Interviewer: The target is a nonstructural protein, or possibly one domain of it: MSLELKVGQVWRAKRPAAAGSFLCPMINDRQIIWIDSFGSEIQYDSPSVAPGRKYPKVTREAFEKWAGREVKSELPPGGEWARWNDQDRSQNK

The starting binder is a nanobody, numbered sequentially along its chain: DVQLQESGGGLVQAGGSLRLSCAASGSISSLGKMGWWRQAPGKEREFVARIYFNGFTLLADSVKGRFTISIDSAENTLALQMNRLKPEDTAVYYCFAGGGSGYWGQGTQVTVSS

The two are predicted to dock like this:
Amino acid sequence: MSLELKVGQVWRAKRPAAAGSFLCPMINDRQIIWIDSFGSEIQYDSPSVAPGRKYPKVTREAFEKWAGREVKSELPPGGEWARWNDQDRSQNK
Amino acid sequence: DVQLQESGGGLVQAGGSLRLSCAASGSISSLGKMGWWRQAPGKEREFVARIYFNGFTLLADSVKGRFTISIDSAENTLALQMNRLKPEDTAVYYCFAGGGSGYWGQGTQVTVSS
């Protein structure tokens, strides 16, 4: 079943992973910043995107295979990424 | 290496307006995204707004409808227009560019008196 994807949403992977610095790792969520007019390509920002690097583009199919759940309402106010912690890792089996 | 310089801070009465600027040493399009964070005394740093190379913008809920973020390509500057300012907007405002560990300016003080 296809997901309802919209620009501005933040998605978490089915199997969440850490990104960012070792000292302050974040959950590698993806914020959709662009969808093409046919809805077939998704461009996103994430904690793993380094300064000056291009924002990843993936097919809708690849994004949906990766995407677990939409999490924007769970993030800190103002669009900060969620912090990674040991509870997240152990709860992810 | 990117250098960021904020300007436009100051003291203003509640209900007033200020316009912050951030000059960048490189092309803004090569930075990917730029934005503003703020930190009030005794509080954690708080996201305010960001703008992406494709024009997509995000604002914190607390400033939606009052603040506008924009890029002046001719001047290679990022701007934050702040209207209907409230005392709770009092903070040091930081310009940022790039991803999570990107580039930060030195900050500019905004003080809103009641």

Designer: Nothing here is measured in a lab; every structure and outcome is a computed prediction.

Interviewer: Would you expect Asn54→Asp, in the binder's CDR2, to help it engage the target?

Designer: No, it should hinder engagement severely. Asn54 hydrogen-bonds to the backbone of target Ile33, on a strand, and the mutant has no reliable predicted placement. Aspartate has a similar shape but adds a charge and lacks the amide's hydrogen-bond donor, which may be what that backbone needs.

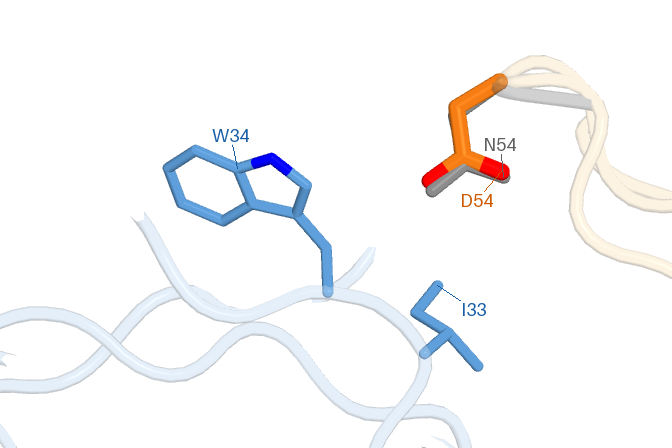
Asn54→Asp overlaid on the baseline pose near target Ile33 and Trp34, with the old side chain gray, the new one orange and target residues blue. Throughout, dashed lines are the polar contacts of just the one model drawn; some don't hold up in repeat predictions, and the text doesn't count them.

Interviewer: Would combining Gly32→Asn in CDR1 with Tyr52→Gly in CDR2 improve our hit?

Designer: No, a major setback is predicted. Binder Gly32 only grazes target Tyr55, but Tyr52 rests against target Ile33, Asp45 and Tyr55 and hydrogen-bonds to Asp45. The mutant's position is uncertain. Removing the ring plausibly leaves a gap, though this pair doesn't separate the two effects.

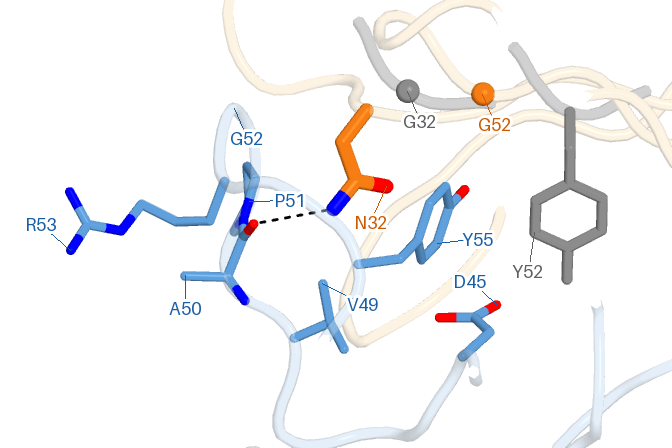
Tyr52→Gly and Gly32→Asn, with target Asp45, Pro51 and Tyr55.

Interviewer: Pick the word for predicted binding with Arg50→His in CDR2: stronger or weaker?

Designer: Much weaker. Binder Arg50 hydrogen-bonds to target Gln31, and with histidine no convincing complex emerges. Histidine is shorter and mostly neutral, so it may lack the reach or charge this spot needs.

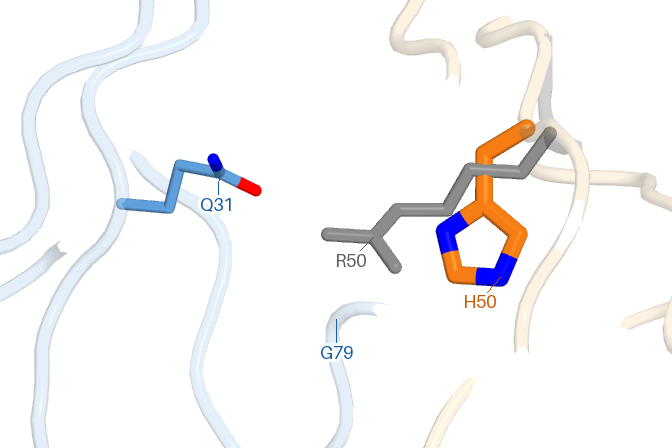
Arg50→His, with target Gln31 and Gly79.

Interviewer: Does Ser30→Arg in CDR1 with Tyr52→His make a stronger binder than the baseline, or a weaker one?

Designer: A weaker one, as modelled. Binder Ser30 just brushes target Gly52, while Tyr52 has both packing and a hydrogen bond to lose. Histidine's smaller ring may not reproduce them, but the mutant's pose is unresolved and the arginine could contribute too.

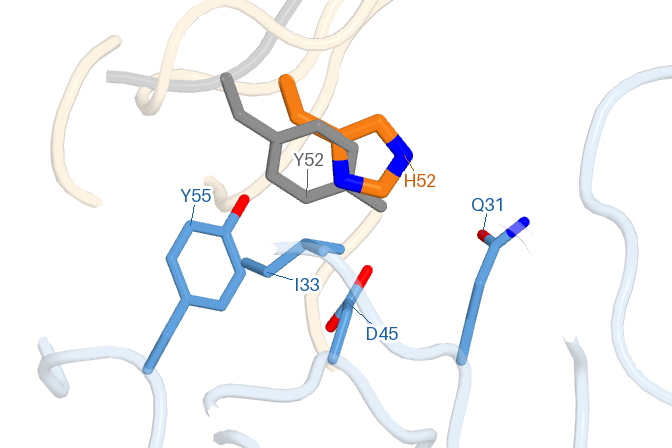
Tyr52→His, with target Gln31, Ile33, Asp45 and Tyr55.

Interviewer: Might Lys33→Arg, in CDR1, be expected to bind more poorly?

Designer: Yes, poorer binding is expected. Binder Lys33 forms a salt bridge with target Asp45. Arginine keeps the charge yet gives no dependable pose, suggesting that the size and shape of the charged group matter too.

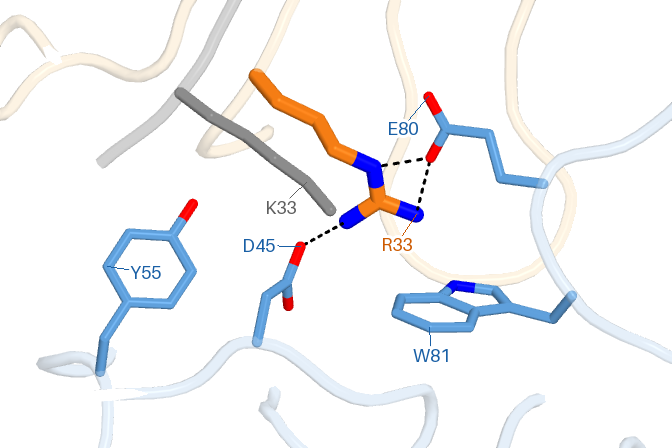
Lys33→Arg, with target Asp45, Tyr55, Glu80 and Trp81.

Interviewer: Would you expect Gly32→Asn alone to help?

Designer: No, it should hinder engagement. Glycine's faint contact with target Tyr55 hardly explains why the docking becomes uncertain; perhaps the loop needs its flexibility or small size. The predicted loss is milder than with Tyr52→Gly added, so removing that tyrosine appears to carry its own cost.

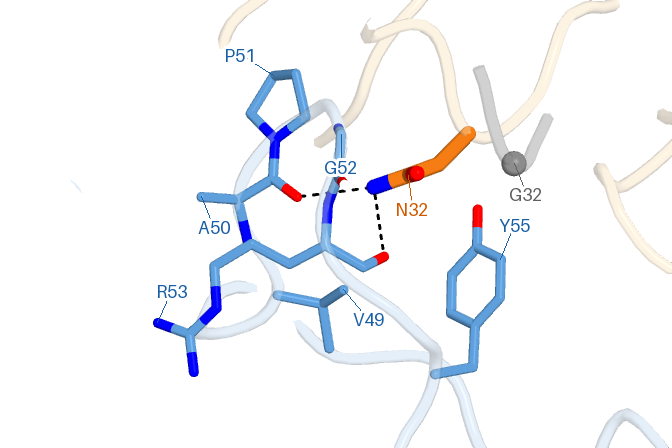
Gly32→Asn, with target Pro51, Gly52 and Tyr55.

Interviewer: Would swapping the baseline for Gly32→Phe be an improvement?

Designer: No, it's a predicted setback. A ring could in principle stack on target Tyr55, but no trustworthy arrangement appears. Polar and aromatic replacements both fare worse, consistent with a need for glycine itself.

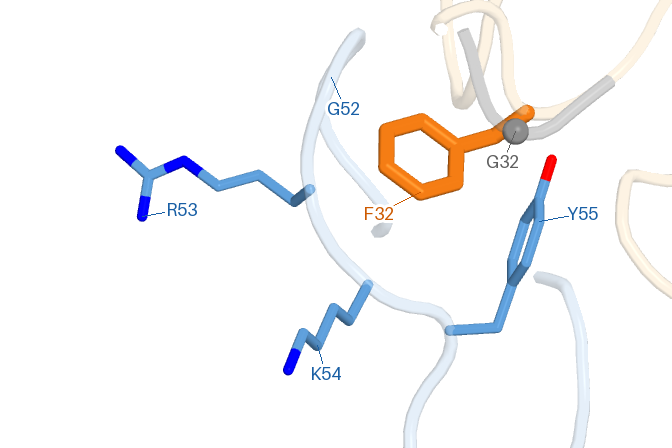
Gly32→Phe, with target Gly52, Arg53, Lys54 and Tyr55.

Interviewer: Stronger or weaker for Tyr52→Gly together with Gly99→Ser in CDR3?

Designer: Far weaker, by prediction, with no clear binding position. Binder Gly99 only skims target Val49 and Pro51, whereas losing Tyr52 again removes a ring and a hydrogen bond. I suspect the tyrosine, but serine's effect isn't isolated.

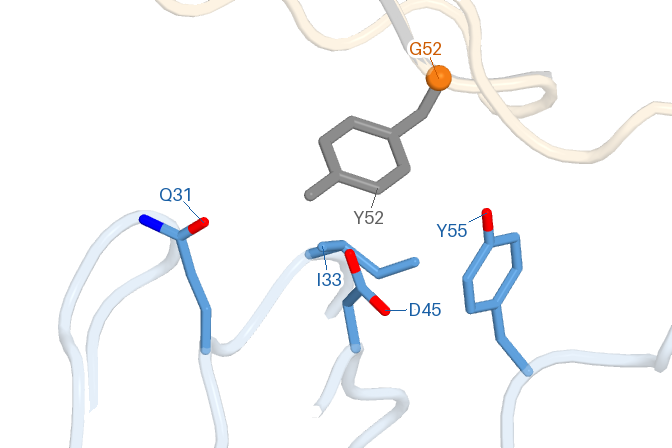
Tyr52→Gly overlaid on the baseline pose, with target Gln31, Ile33, Asp45 and Tyr55.

Interviewer: Which describes Phe56→Trp in CDR2 with Gly99→Tyr: a stronger binder or a weaker one?

Designer: A much weaker one is predicted. Binder Phe56 lies against a nonpolar patch of target Val7, Gly8 and Ile33, and Gly99 sits close to the target's Pro51 loop. Both mutations add bulk, so either might crowd the interface, though the pose is too doubtful to tell.

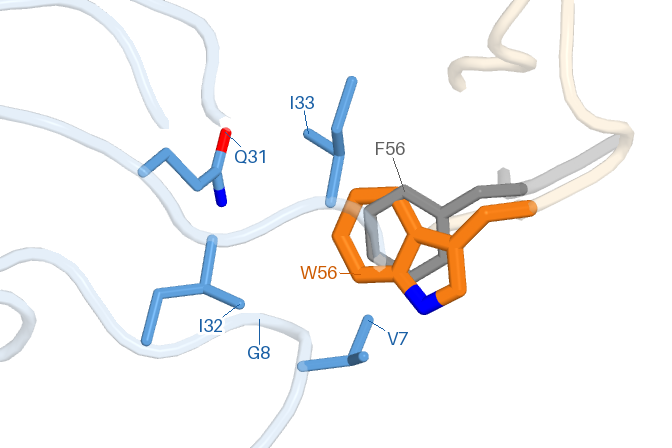
Phe56→Trp, with target Val7, Gly8, Gln31 and Ile33.

Interviewer: Might Leu58→Asn in CDR2 with Gly98→Trp in CDR3 bind more poorly?

Designer: Yes, far poorer binding is expected. Binder Leu58 lightly touches target Gln31, and Gly98 has no consistent partner, so the old contacts explain little. The mutant finds no settled fit. Lost nonpolar surface at 58 or excess bulk at 98 could be responsible.

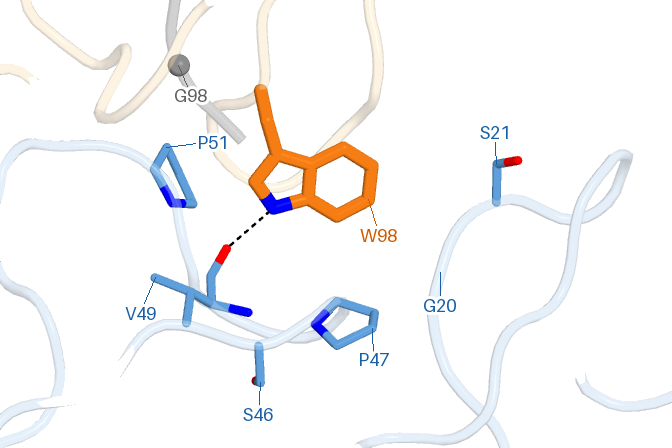
Gly98→Trp, with target Pro47, Val49 and Pro51.

Interviewer: Would you expect Ser30→Val with Lys33→Phe to help engagement?

Designer: No, it should hinder it badly. Binder Ser30 has only a glancing contact with target Gly52, but Lys33 pairs with target Asp45, and phenylalanine cannot make that salt bridge. This may be why no credible pose remains, although valine could share the blame.

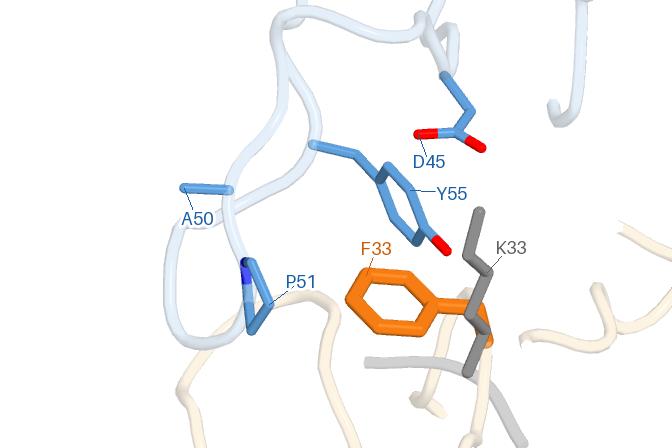
Lys33→Phe, with target Asp45, Pro51 and Tyr55.

Interviewer: Would Leu58→Phe with Gly100→Pro in CDR3 improve our hit?

Designer: Yes, a large predicted improvement, and this mutant becomes the baseline. Where leucine only grazed target Gln31, Phe58 nestles against Gln31, Lys72 and Leu75. Binder Pro100 gives up glycine's slight touch on target Val49 and has no regular partner.

The framework contacts shift too. Binder Glu46 now meets target Gly78, while binder Phe47 trades its packing on Gly78 for a backbone-to-backbone hydrogen bond and leans on Gly79. The broad ring at 58 probably fills space better, and proline may stiffen CDR3, but neither can be credited alone.

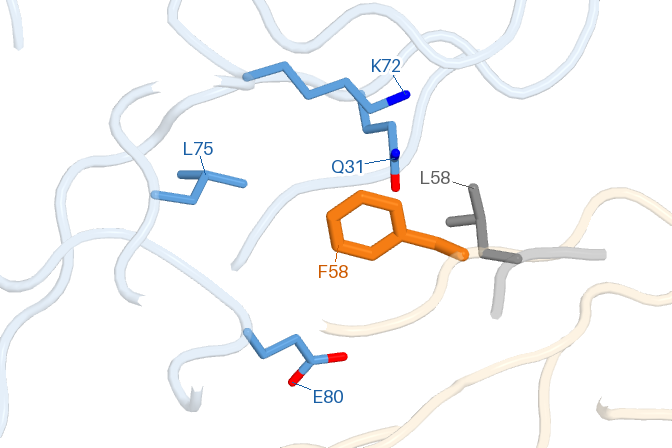
Leu58→Phe, with target Gln31, Lys72, Leu75 and Glu80.

Interviewer: On that baseline, is Tyr52→Asp stronger or weaker?

Designer: Much weaker, as computed, and its placement is unreliable. It removes the ring that covers target Ile33 and Tyr55 and likely puts a negative charge near target Asp45, tyrosine's hydrogen-bond partner. As with glycine and histidine, the replacement seems unable to do both of tyrosine's jobs.

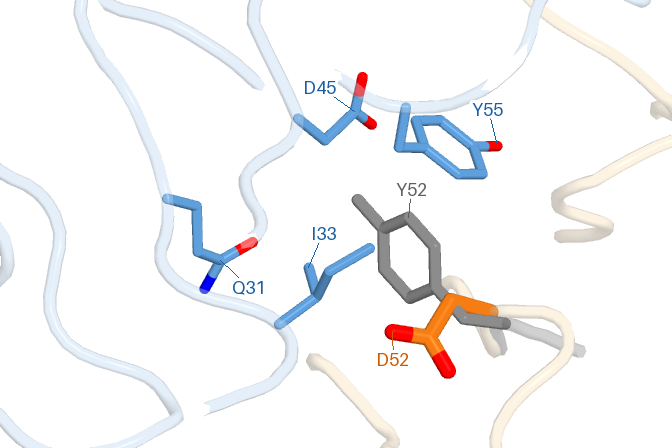
Tyr52→Asp overlaid on the baseline pose, with target Gln31, Ile33, Asp45 and Tyr55.

Interviewer: Does Asn54→Tyr give a stronger binder or a weaker one?

Designer: A far weaker one, in the prediction. Asparagine's hydrogen bond to the backbone of target Ile33 gives way to an ill-defined complex. Taken with the aspartate mutant, this suggests the position needs a compact, neutral amide.

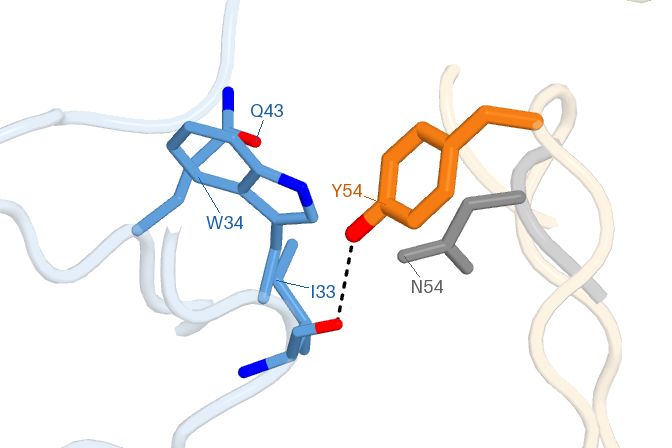
Asn54→Tyr, with target Ile33, Trp34 and Gln43.

Interviewer: Might Gly98→Ala be expected to bind more poorly?

Designer: No, it should bind better, and it becomes the baseline. Binder Gly98 by now brushes target Pro51, and alanine's methyl turns that into real packing. Two backbone-to-backbone hydrogen bonds also appear: binder Gly99 to target Gly52, and framework Asp61 to target Pro77. A methyl seems to suit a space where tryptophan may have been too large.

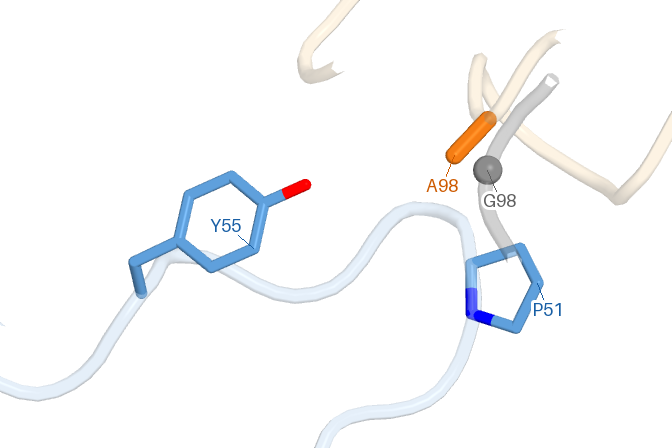
Gly98→Ala, with target Pro51 and Tyr55.

Interviewer: Would you expect Leu31→Ile in CDR1 with Arg50→Lys to help?

Designer: Yes, it should help, and both mutations join the baseline. Neither residue at binder position 31 holds a steady target contact. Arg50 at this stage hydrogen-bonds to target Gln31 and both packs and forms a salt bridge with target Glu80. Lysine, also long and positive, keeps all of that.

Elsewhere, binder Lys64 is no longer close to target Lys72, which may ease repulsion. The contacts at the mutated positions don't explain the gain.

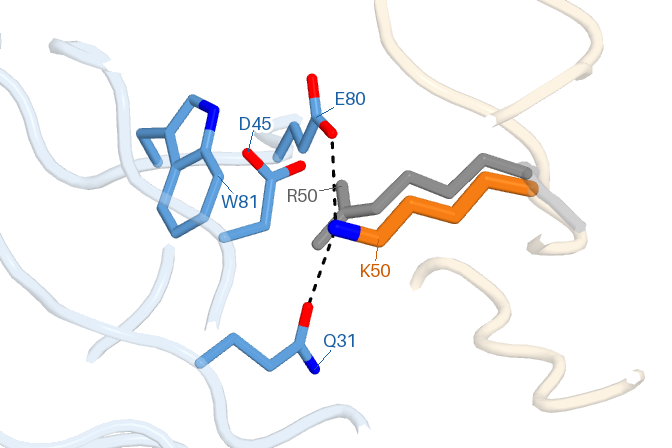
Arg50→Lys, with target Gln31, Asp45, Glu80 and Trp81.

Interviewer: Would swapping in Tyr52→Asn and Phe53→Ile, both in CDR2, be an improvement?

Designer: No, a severe setback is predicted, with no secure pose. Both original rings press on target Tyr55, and Tyr52 also engages target Ile33 and Asp45. The smaller replacements probably cannot cover that surface. This fits the other Tyr52 mutants but leaves Phe53's own importance open.

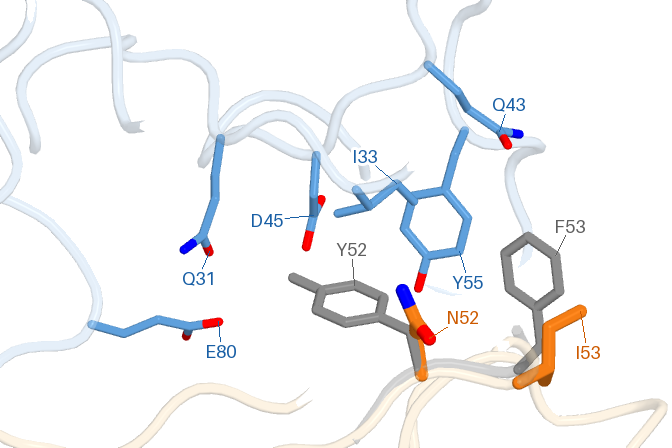
Tyr52→Asn and Phe53→Ile overlaid on the baseline pose, with target Ile33, Asp45 and Tyr55.

Interviewer: Stronger or weaker for Lys50→Arg with Ser101→Phe in CDR3?

Designer: Much weaker, by prediction. Arginine retains lysine's contacts with target Gln31 and Glu80, and phenylalanine, like serine, only skims target Pro51. What disappears is a salt bridge that binder Lys33 makes with target Glu80 in the baseline. That may contribute, but earlier baselines tolerate Arg50, and neither mutation is isolated.

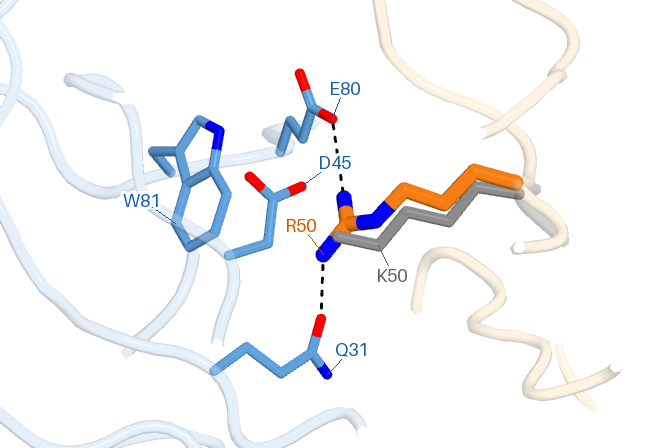
Lys50→Arg, with target Gln31, Asp45, Glu80 and Trp81.

Interviewer: Which design comes out best overall?

Designer: The one carrying Leu31→Ile, Arg50→Lys, Leu58→Phe, Gly98→Ala and Gly100→Pro. It has a confidently modelled interface and is predicted to bind far better than the start: DVQLQESGGGLVQAGGSLRLSCAASGSISSIGKMGWWRQAPGKEREFVAKIYFNGFTFLADSVKGRFTISIDSAENTLALQMNRLKPEDTAVYYCFAAGPSGYWGQGTQVTVSS

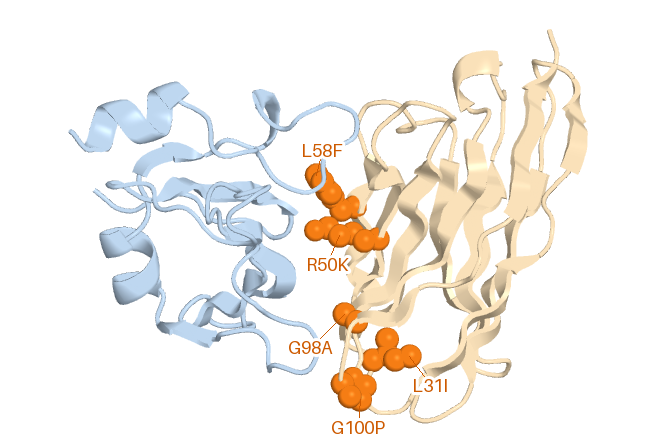
The final complex, with the target pale blue, the binder pale orange and side chains that differ from the start as orange spheres.

Interviewer: What does this target want from a binder?

Designer: The predictions favor an aromatic CDR2 surface with precisely placed polar groups. Binder Tyr52 covers target Ile33 and Tyr55 and bonds to Asp45, while Asn54 offers a neutral amide to Ile33's backbone. Phenylalanines at 53, 56 and 58 meet the target's Tyr55, its Val7 patch and its Lys72 and Leu75, respectively.

They also favor long, positive side chains facing the target's acids: Lys33 for Asp45 and Glu80, and Lys50 for Glu80 and neighboring Gln31. Small binder residues, Ala98 and Gly99, suit the target's Pro51 loop. The framework completes the interface, with Trp37, Glu46, Phe47 and Asp61 along target Pro77 to Glu80, and Glu44 paired with target Arg83.

They argue against replacing binder Gly32, Lys33, Tyr52 or Asn54, and against histidine at 50. Large rings in CDR3 also look risky, though they appear only alongside other mutations.